Biochemist: The target is gluconokinase from Agreia bicolorata, with this sequence: MSSRVDAERGAAETPPPVIVVMGVAGSGKTTVATILANTYRADFIDAQDLHTPSNRRRLSQGIALTDHDREPWIAAVSERIGSGTRASRPLVIACSALKRTYRDRLRESGPAVFVHLVGERWQIVDRLGPVTQQRLLAPLLESQFAALEPLADDEEGFAVRVTAPVSEVVSEVVRRLAETPVPMKSKRITL

The starting minibinder is: SELERRIERLARAMFREFKELQAPFDAKNGLPPSEYSREERENYLRPFGRKAERLLDILEAARQ

Co-folded model of the target and the binder:
């Protein structure tokens, strides 16, 4: 028997210090991120929890946020990435991170690998819940699809289609993370 | 309150679903079954509680 059951789960593969699970609402970010965090024995943060009360109210009413509305949110997520880079445990963040400029801001706080959960529009709409909730949230989802900028070739990260079952999606994410080099720019000066 | 009880029930359901999804991933990948200490359960129940609250806020808004 493995004498390091919890260590194997948390350290079987050395993950990047920060993993950002990104995508539009309904793509499964929280689900995939929590399974990844448990698998790697990492801390988990849902970036939705870092919105201002004003933004929270707008989102609950299906009102899309502007870039200006998102500024304090991006700053808060950036601070958590900076703290996570210095922590002893890896960090997995569920964060939409739809635009390149947001991702660049996040990377300024520390190296992060972005995992983009790509889903077909109809699948994502179905996951929003009852039809009345879908109707309320459709404009927000449409604004997220419009804002989405896929990961560029020069960005640390990769895309995974969220088809099903979830265990296969997470297995593919773990496999791809094992192939991704640990970012070397998060260096400590050791003399 | 009644709202707090709804939030707690939904969060527990989310945690149960999370465990149901984690188990087949562990099995498929040859990982030992996950066990959750009291601290680990709280580390998931707190963010699930916040997510549950957000979903209930959306449901209330949709009824307007």
């Amino acid at each position: 028997m493995s004498s390091r059951v919890d260590a194997e789960r948390g350290a079987a593969e050395t993950p990047p210090p920060v993993i950002v699970v990104m995508g539009v609402a309904g793509s499964g970010k929280t689900t995939v991120a929590t399974i990844l965090a448990n698998t790697y024995r990492a801390d988990f943060i849902d970036a939705q929890d870092l919105h201002t009360p004003s933004n929270r109210r707008r989102l609950s009413q299906g009102i899309a946020l502007t870039d200006h509305d998102r500024e304090p949110w991006i700053a808060a997520v950036s601070e958590r990435i900076g703290s996570g880079t210095r922590a002893s445990r890896p960090l997995v963040i569920a964060c939409s991170a739809l635009k390149r400029t947001y991702r660049d801001r996040l990377r300024e706080s520390g190296p992060a690998v972005f995992v983009h959960l790509v889903g077909e529009r109809w699948q994502i709409v179905d996951r929003l819940g009852p039809v009345t909730q879908q109707r309320l949230l459709a404009p927000l989802l449409e604004s997220q699809f419009a804002a989405l900028e896929p990961l560029a070739d020069d960005e640390e990260g990769f895309a995974v289609r969220v088809t099903a079952p979830v265990s296969e999606v997470v297995s593919e994410v773990v496999r791809r993370l094992a192939e991704t080099p640990v970012p070397m720019k998060s260096k400590r000066i050791t003399l | 309150s009644e709202l707090e009880r709804r939030i707690e029930r939904l969060a527990r359901a989310m945690f149960r679903e999370f465990k149901e999804l984690q188990a087949p991933f562990d099995a498929k990948n040859g990982l030992p079954p996950s066990e959750y200490s009291r601290e680990e359960r709280e580390n998931y129940l707190r963010p699930f509680g916040r997510k549950a609250e957000r979903l209930l806020d959306i449901l209330e808004a949709a009824r307007q």

Structural biologist: Every structure and every change in binding we discuss comes from computation, not from measurement.

Biochemist: What happens with E to M at position 35 and E to A at position 40?

Structural biologist: The mutant ranks far lower than the starting design, and it cannot be placed reliably on the target. The binder's E35, in the loop, has no lasting contact, but its E40, in the second helix, forms a salt bridge with the target's R41. Alanine cannot supply that charge, a plausible cause, though the methionine may contribute.

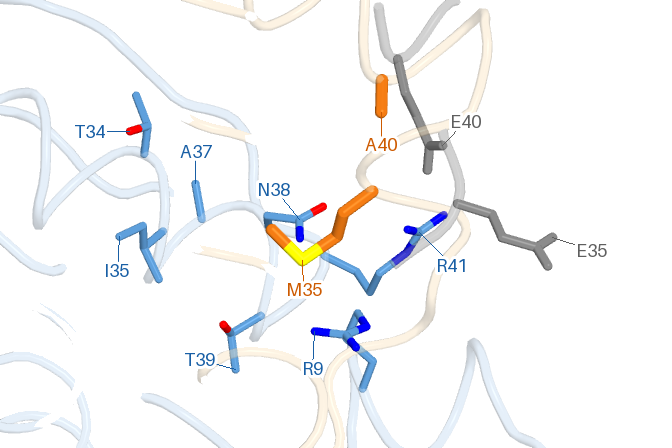
E40A and E35M laid onto the earlier pose near the target's N38, T39 and R41, with old side chains gray, new ones orange and target residues blue. These views use one predicted model apiece and draw its polar contacts as dashes; the description keeps to bonds found in a majority of the models.

Biochemist: How about F to L at position 25 with R to H at position 50?

Structural biologist: It ranks far lower, again without a trustworthy pose. F25, on the binder's first helix, lies across the target's I35, T39, S167, V170, S171 and V174, a largely nonpolar patch that leucine would cover less fully. The binder's R50 pairs with the target's D49, and histidine is shorter and mostly uncharged. Either loss could be responsible.

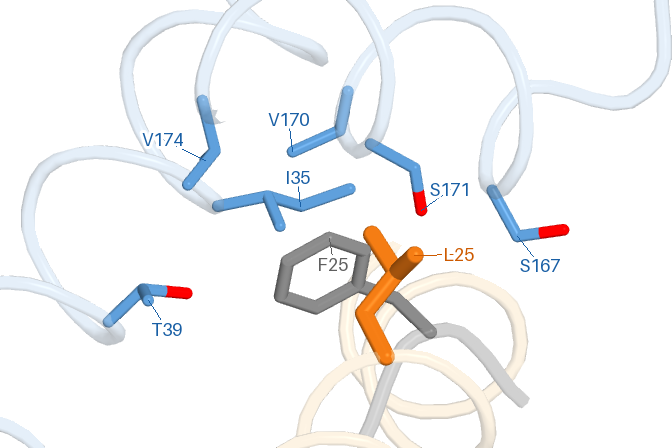
F25L laid onto the earlier pose, among the target's I35, T39, V170 and V174.

Biochemist: And N to Y at position 29, plus P to D at position 32?

Structural biologist: This pair ranks far lower. The binder's N29 hydrogen-bonds to the target's S171, whereas tyrosine rests against the target's T39. The pose shifts: the binder's L31 and Y36 gain contacts, but its F25 leaves the target's T39 and V174, and its S34 loses a hydrogen bond to the target's N38. The bulky ring may displace the binder, or removing proline may loosen the loop, although position 32 itself holds no contact.

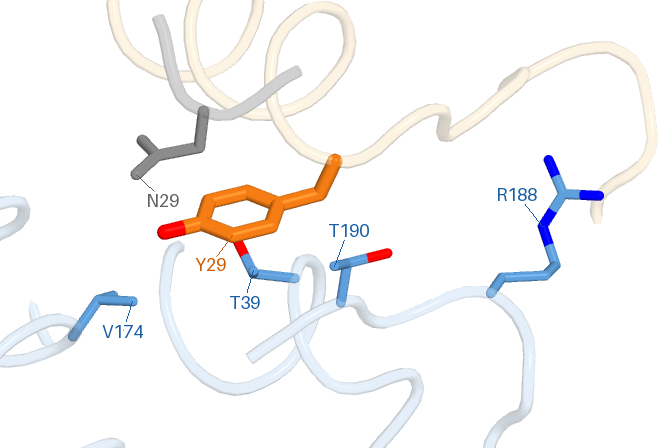
N29Y with the old binder laid onto the new pose, near the target's T39, V174 and R188.

Biochemist: What does L to E at position 55 do?

Structural biologist: It ranks far higher and becomes the incumbent. The contacts explain little. This second-helix leucine only grazes the target's Q133, and glutamate makes no persistent contact, though the binder's A62 now reaches Q133. Perhaps a charged side chain suits a partly exposed site better than a greasy one.

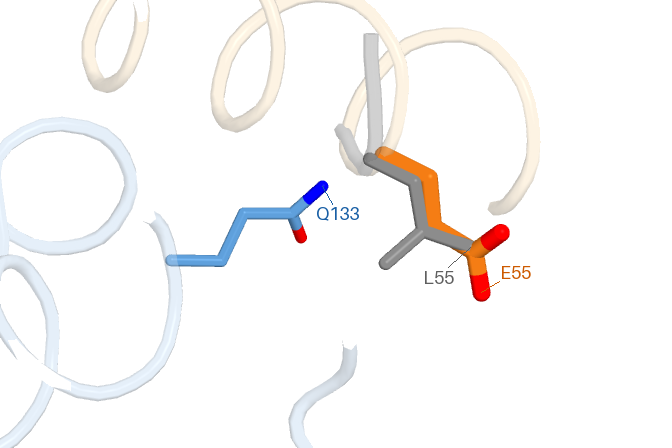
L55E beside the target's Q133.

Biochemist: With E55 in place, what about S to D at position 34 and A to Y at position 61?

Structural biologist: The ranking is essentially unchanged, so the incumbent stays. In the loop, aspartate keeps serine's hydrogen bond to the target's N38 and adds salt bridges to its R41 and R188. Tyrosine, near the binder's end, leans on the target's Q61 and L136, which alanine only brushes. However, the binder's E40 loses the target's R41, and its F25 loses the target's I35. Gains and losses may cancel.

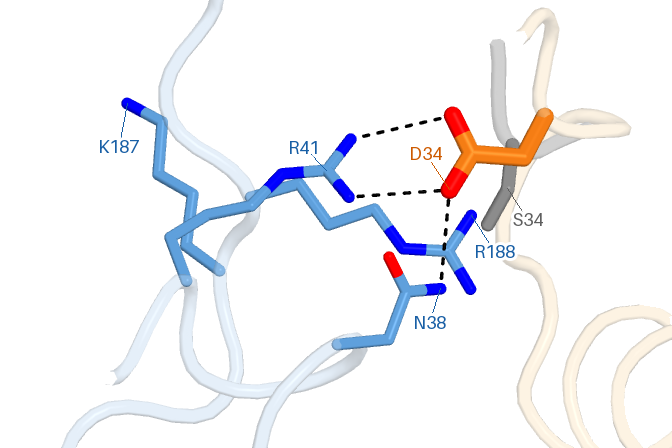
S34D with the target's N38, R41 and R188.

Biochemist: Take K to R at position 28 and Y to K at position 44.

Structural biologist: That mutant ranks far lower. Arginine, on the first helix, forms a salt bridge with the target's E168, which lysine scarcely meets. But the binder's Y44 lies against the target's T34 and N38, and its replacement keeps only a hydrogen bond to N38. The binder's E40 and F48 also lose contacts. I suspect the missing ring outweighs the new bridge, but the swaps aren't separated.

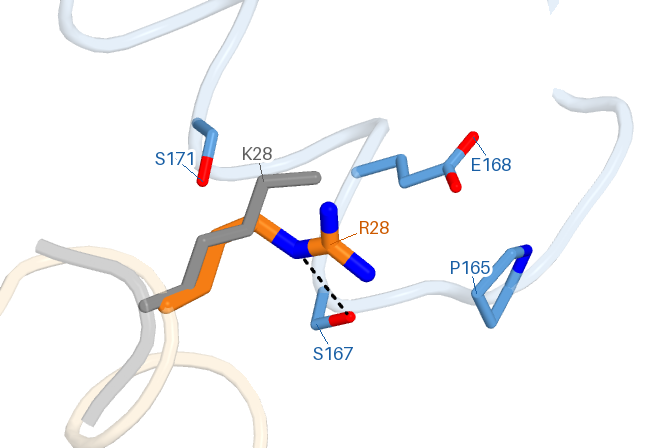
K28R near the target's S167, E168 and S171.

Biochemist: What if it's K to E at position 28, with L to E at position 59?

Structural biologist: Then it ranks higher, and both swaps join the incumbent. The binder's E28 hydrogen-bonds to the target's S167, whose hydroxyl is a natural partner for a carboxylate. Position 59 only skims the target's Q133 with either side chain, so any benefit there might come from a more polar surface. Neither swap can take sole credit.

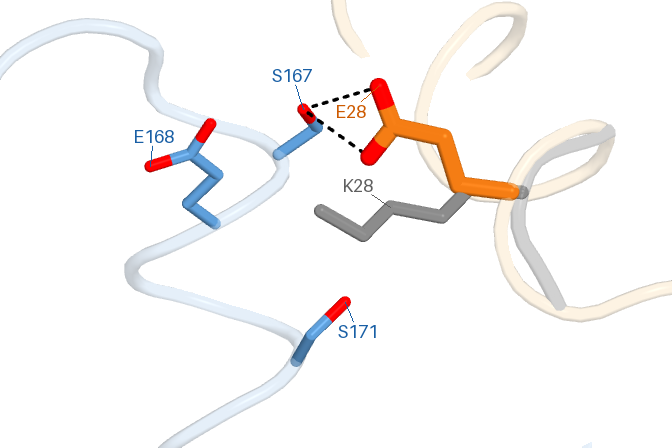
K28E near the target's S167, E168 and S171.

Biochemist: How do Y to L at position 36 and F to E at position 48 fare?

Structural biologist: They rank far lower, and no dependable pose emerges. The binder's Y36 has only a glancing contact with the target's N38, while its F48 sits against the target's T34. Glutamate puts a charge where a ring meets the target's helix, which may be costly. The tyrosine could also be supporting the binder's own loop.

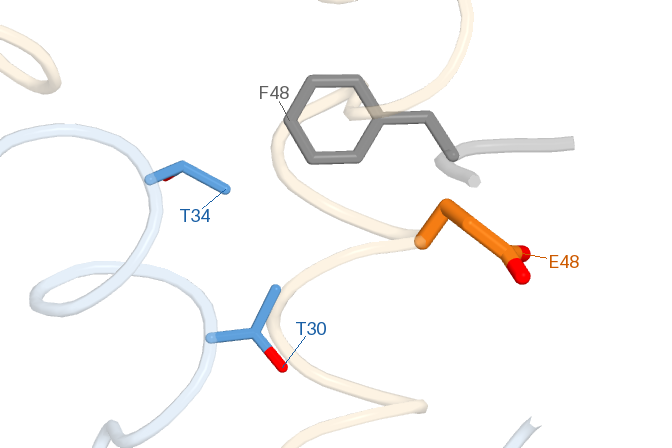
F48E laid onto the earlier pose, beside the target's T30 and T34.

Biochemist: And Y to K at position 36 with D to E at position 57?

Structural biologist: The mutant ranks lower. Lysine gives up the faint contact with the target's N38, and the binder's Q22 slips off the target's I35. At binder position 57, either acid bridges to the target's R56. That fits a structural role for Y36, although glutamate's extra length could also matter.

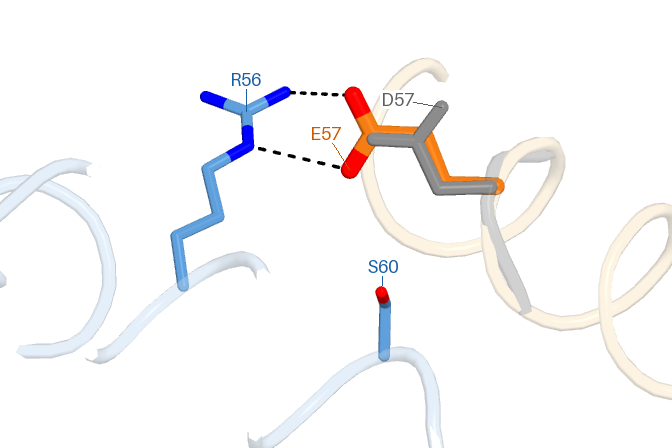
D57E with the target's R56 and S60.

Biochemist: What about F to W at position 25 alone?

Structural biologist: Tryptophan ranks far lower. It hydrogen-bonds to the target's T39 and still covers V170, S171 and V174, but abandons I35 and S167. Nearby, the binder's Q22 loses the target's I35, and its N29 loses the bond to the target's S171. The larger ring apparently fits this patch poorly and disturbs its neighbours.

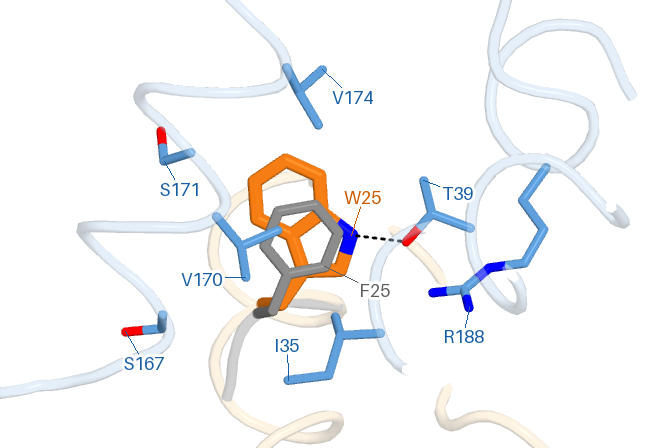
F25W among the target's I35, T39, V170, S171 and V174.

Biochemist: And F to T at position 25, together with A to Q at position 62?

Structural biologist: Here too the mutant ranks far lower. Threonine retains the target's I35, S167 and V170 but misses T39, S171 and V174, even as the binder's L21 and P24 gain contacts. At position 62, glutamine hydrogen-bonds to the backbone of the target's T132 and keeps L136 but loses Q133. Its share is uncertain, but the leucine, tryptophan and threonine mutants all suggest that position 25 needs phenylalanine's size and shape.

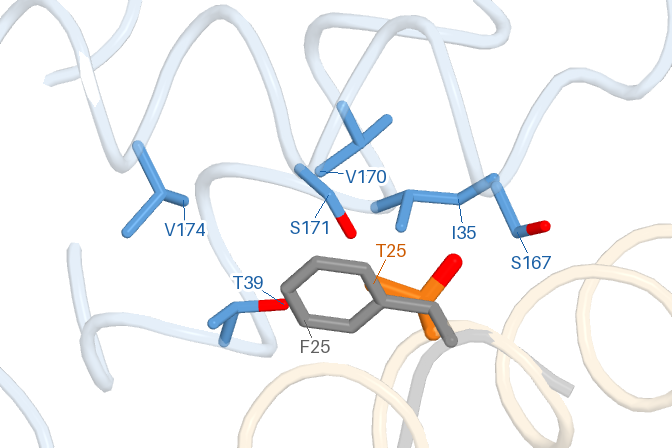
F25T facing the target's I35, S167, V170 and V174.

Biochemist: What comes of S to Y at position 34 and E to L at position 59?

Structural biologist: The combination ranks lower. Tyrosine trades serine's hydrogen bond to the target's N38 for a contact with its R188. The restored leucine remains at the fringe of the target's Q133. The lost bond, the greasier surface or both could account for it.

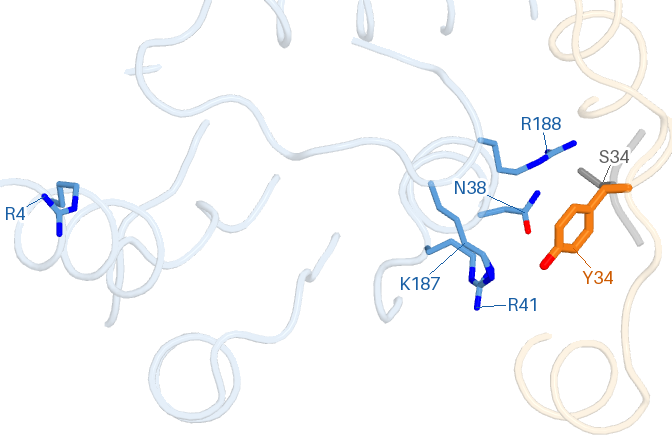
S34Y near the target's N38, R41 and R188.

Biochemist: Consider A to R at position 61 and A to V at position 62.

Structural biologist: It ranks lower than the incumbent. Arginine hydrogen-bonds to the target's S60 and lies along its Q61, while valine meets the target's T132, Q133 and L136, just as alanine does. The contacts don't explain the drop, though valine's branched side chain is generally less comfortable in a helix.

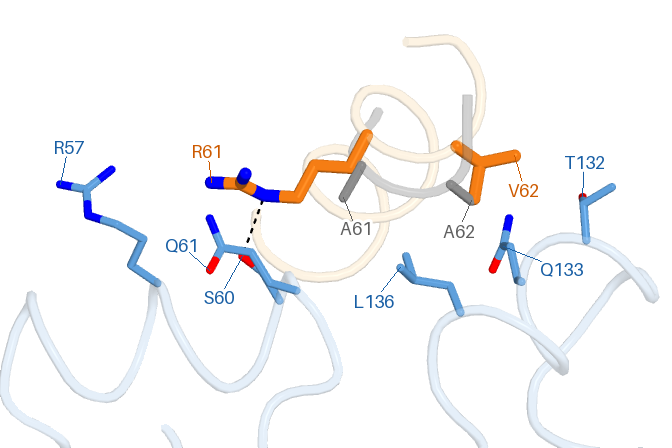
A61R and A62V near the target's S60, Q61, T132, Q133 and L136.

Biochemist: What about A to P at position 61?

Structural biologist: Proline ranks far lower. Alanine's light contacts with the target's S60, Q61 and L136 disappear, and the binder's A62 comes away from the target's T132 and Q133. The binder's D57 gains a hydrogen bond to the target's S60, evidently too little to compensate. Proline lacks a backbone amide hydrogen, so it probably distorts the helix's end.

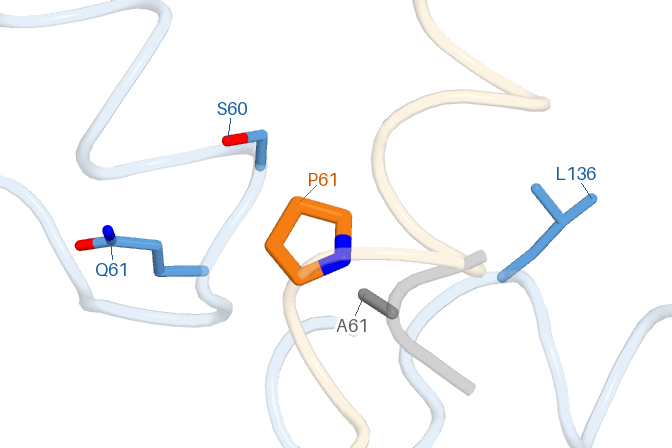
A61P beside the target's S60, Q61 and L136.

Biochemist: How do R to E at position 12 and P to I at position 47 compare?

Structural biologist: This mutant ranks higher and takes over as the incumbent. Position 12, in the first helix, has no stable target contact with either residue. Isoleucine meets the target's F44, as proline does, while the binder's F48 loses the target's T34. Isoleucine may offer that aromatic ring a better nonpolar partner or steady the second helix, but the charge reversal could also contribute.

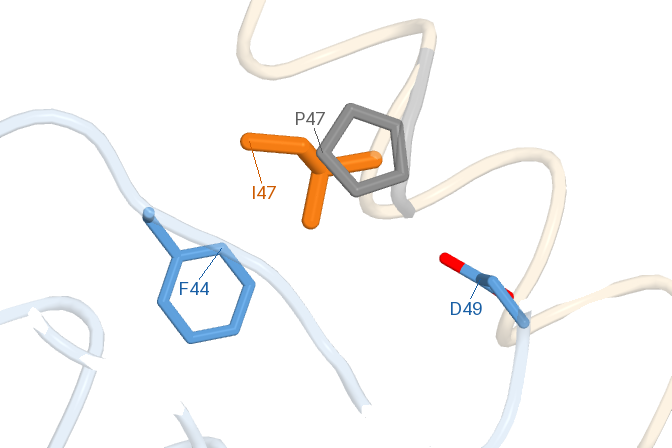
P47I near the target's F44 and D49.

Biochemist: Which design is best overall?

Structural biologist: That one, carrying R12E, K28E, P47I, L55E and L59E. It ranks far higher than the start, and its interface is predicted with confidence. Its sequence is: SELERRIERLAEAMFREFKELQAPFDAENGLPPSEYSREERENYLRIFGRKAERELDIEEAARQ

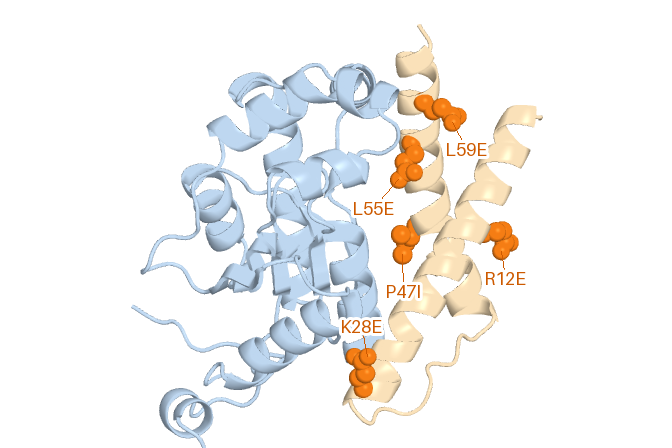
The final complex, with the target pale blue, the binder pale orange and side chains that differ from the start as orange spheres.

Biochemist: So what does this target want from a binder?

Structural biologist: The predictions favor phenylalanine at binder position 25, covering the target's patch around I35, V170 and V174. Alongside it, the binder's F18 lies against the target's T34, I35 and N38. Polar side chains border this core: the binder's Q22, S34 and Y44 hydrogen-bond to the target's N38, and its E28 and N29 to the target's S167 and S171.

Along the second helix, the models pair complementary charges: the binder's E40 and D57 with the target's R41 and R56, and its R50 and R54 with the target's acidic patch at D46 and D49. Nonpolar side chains fill in, with the binder's I47 on the target's F44, I58 against its L137 and A62 against its L136. Several of these positions, including 18, 22, 54 and 58, are never varied, so their importance is inferred from contacts alone.

At the margins, the predictions favor glutamate at binder position 55 and, less certainly, at 12, 28 and 59. They argue against resizing F25 or putting proline at 61 and, from paired swaps only, against removing the rings at 36, 44 and 48 or adding bulk at 29 and 62. A new hydrogen bond or salt bridge is no assurance of stronger predicted binding, especially when established contacts are lost along the way.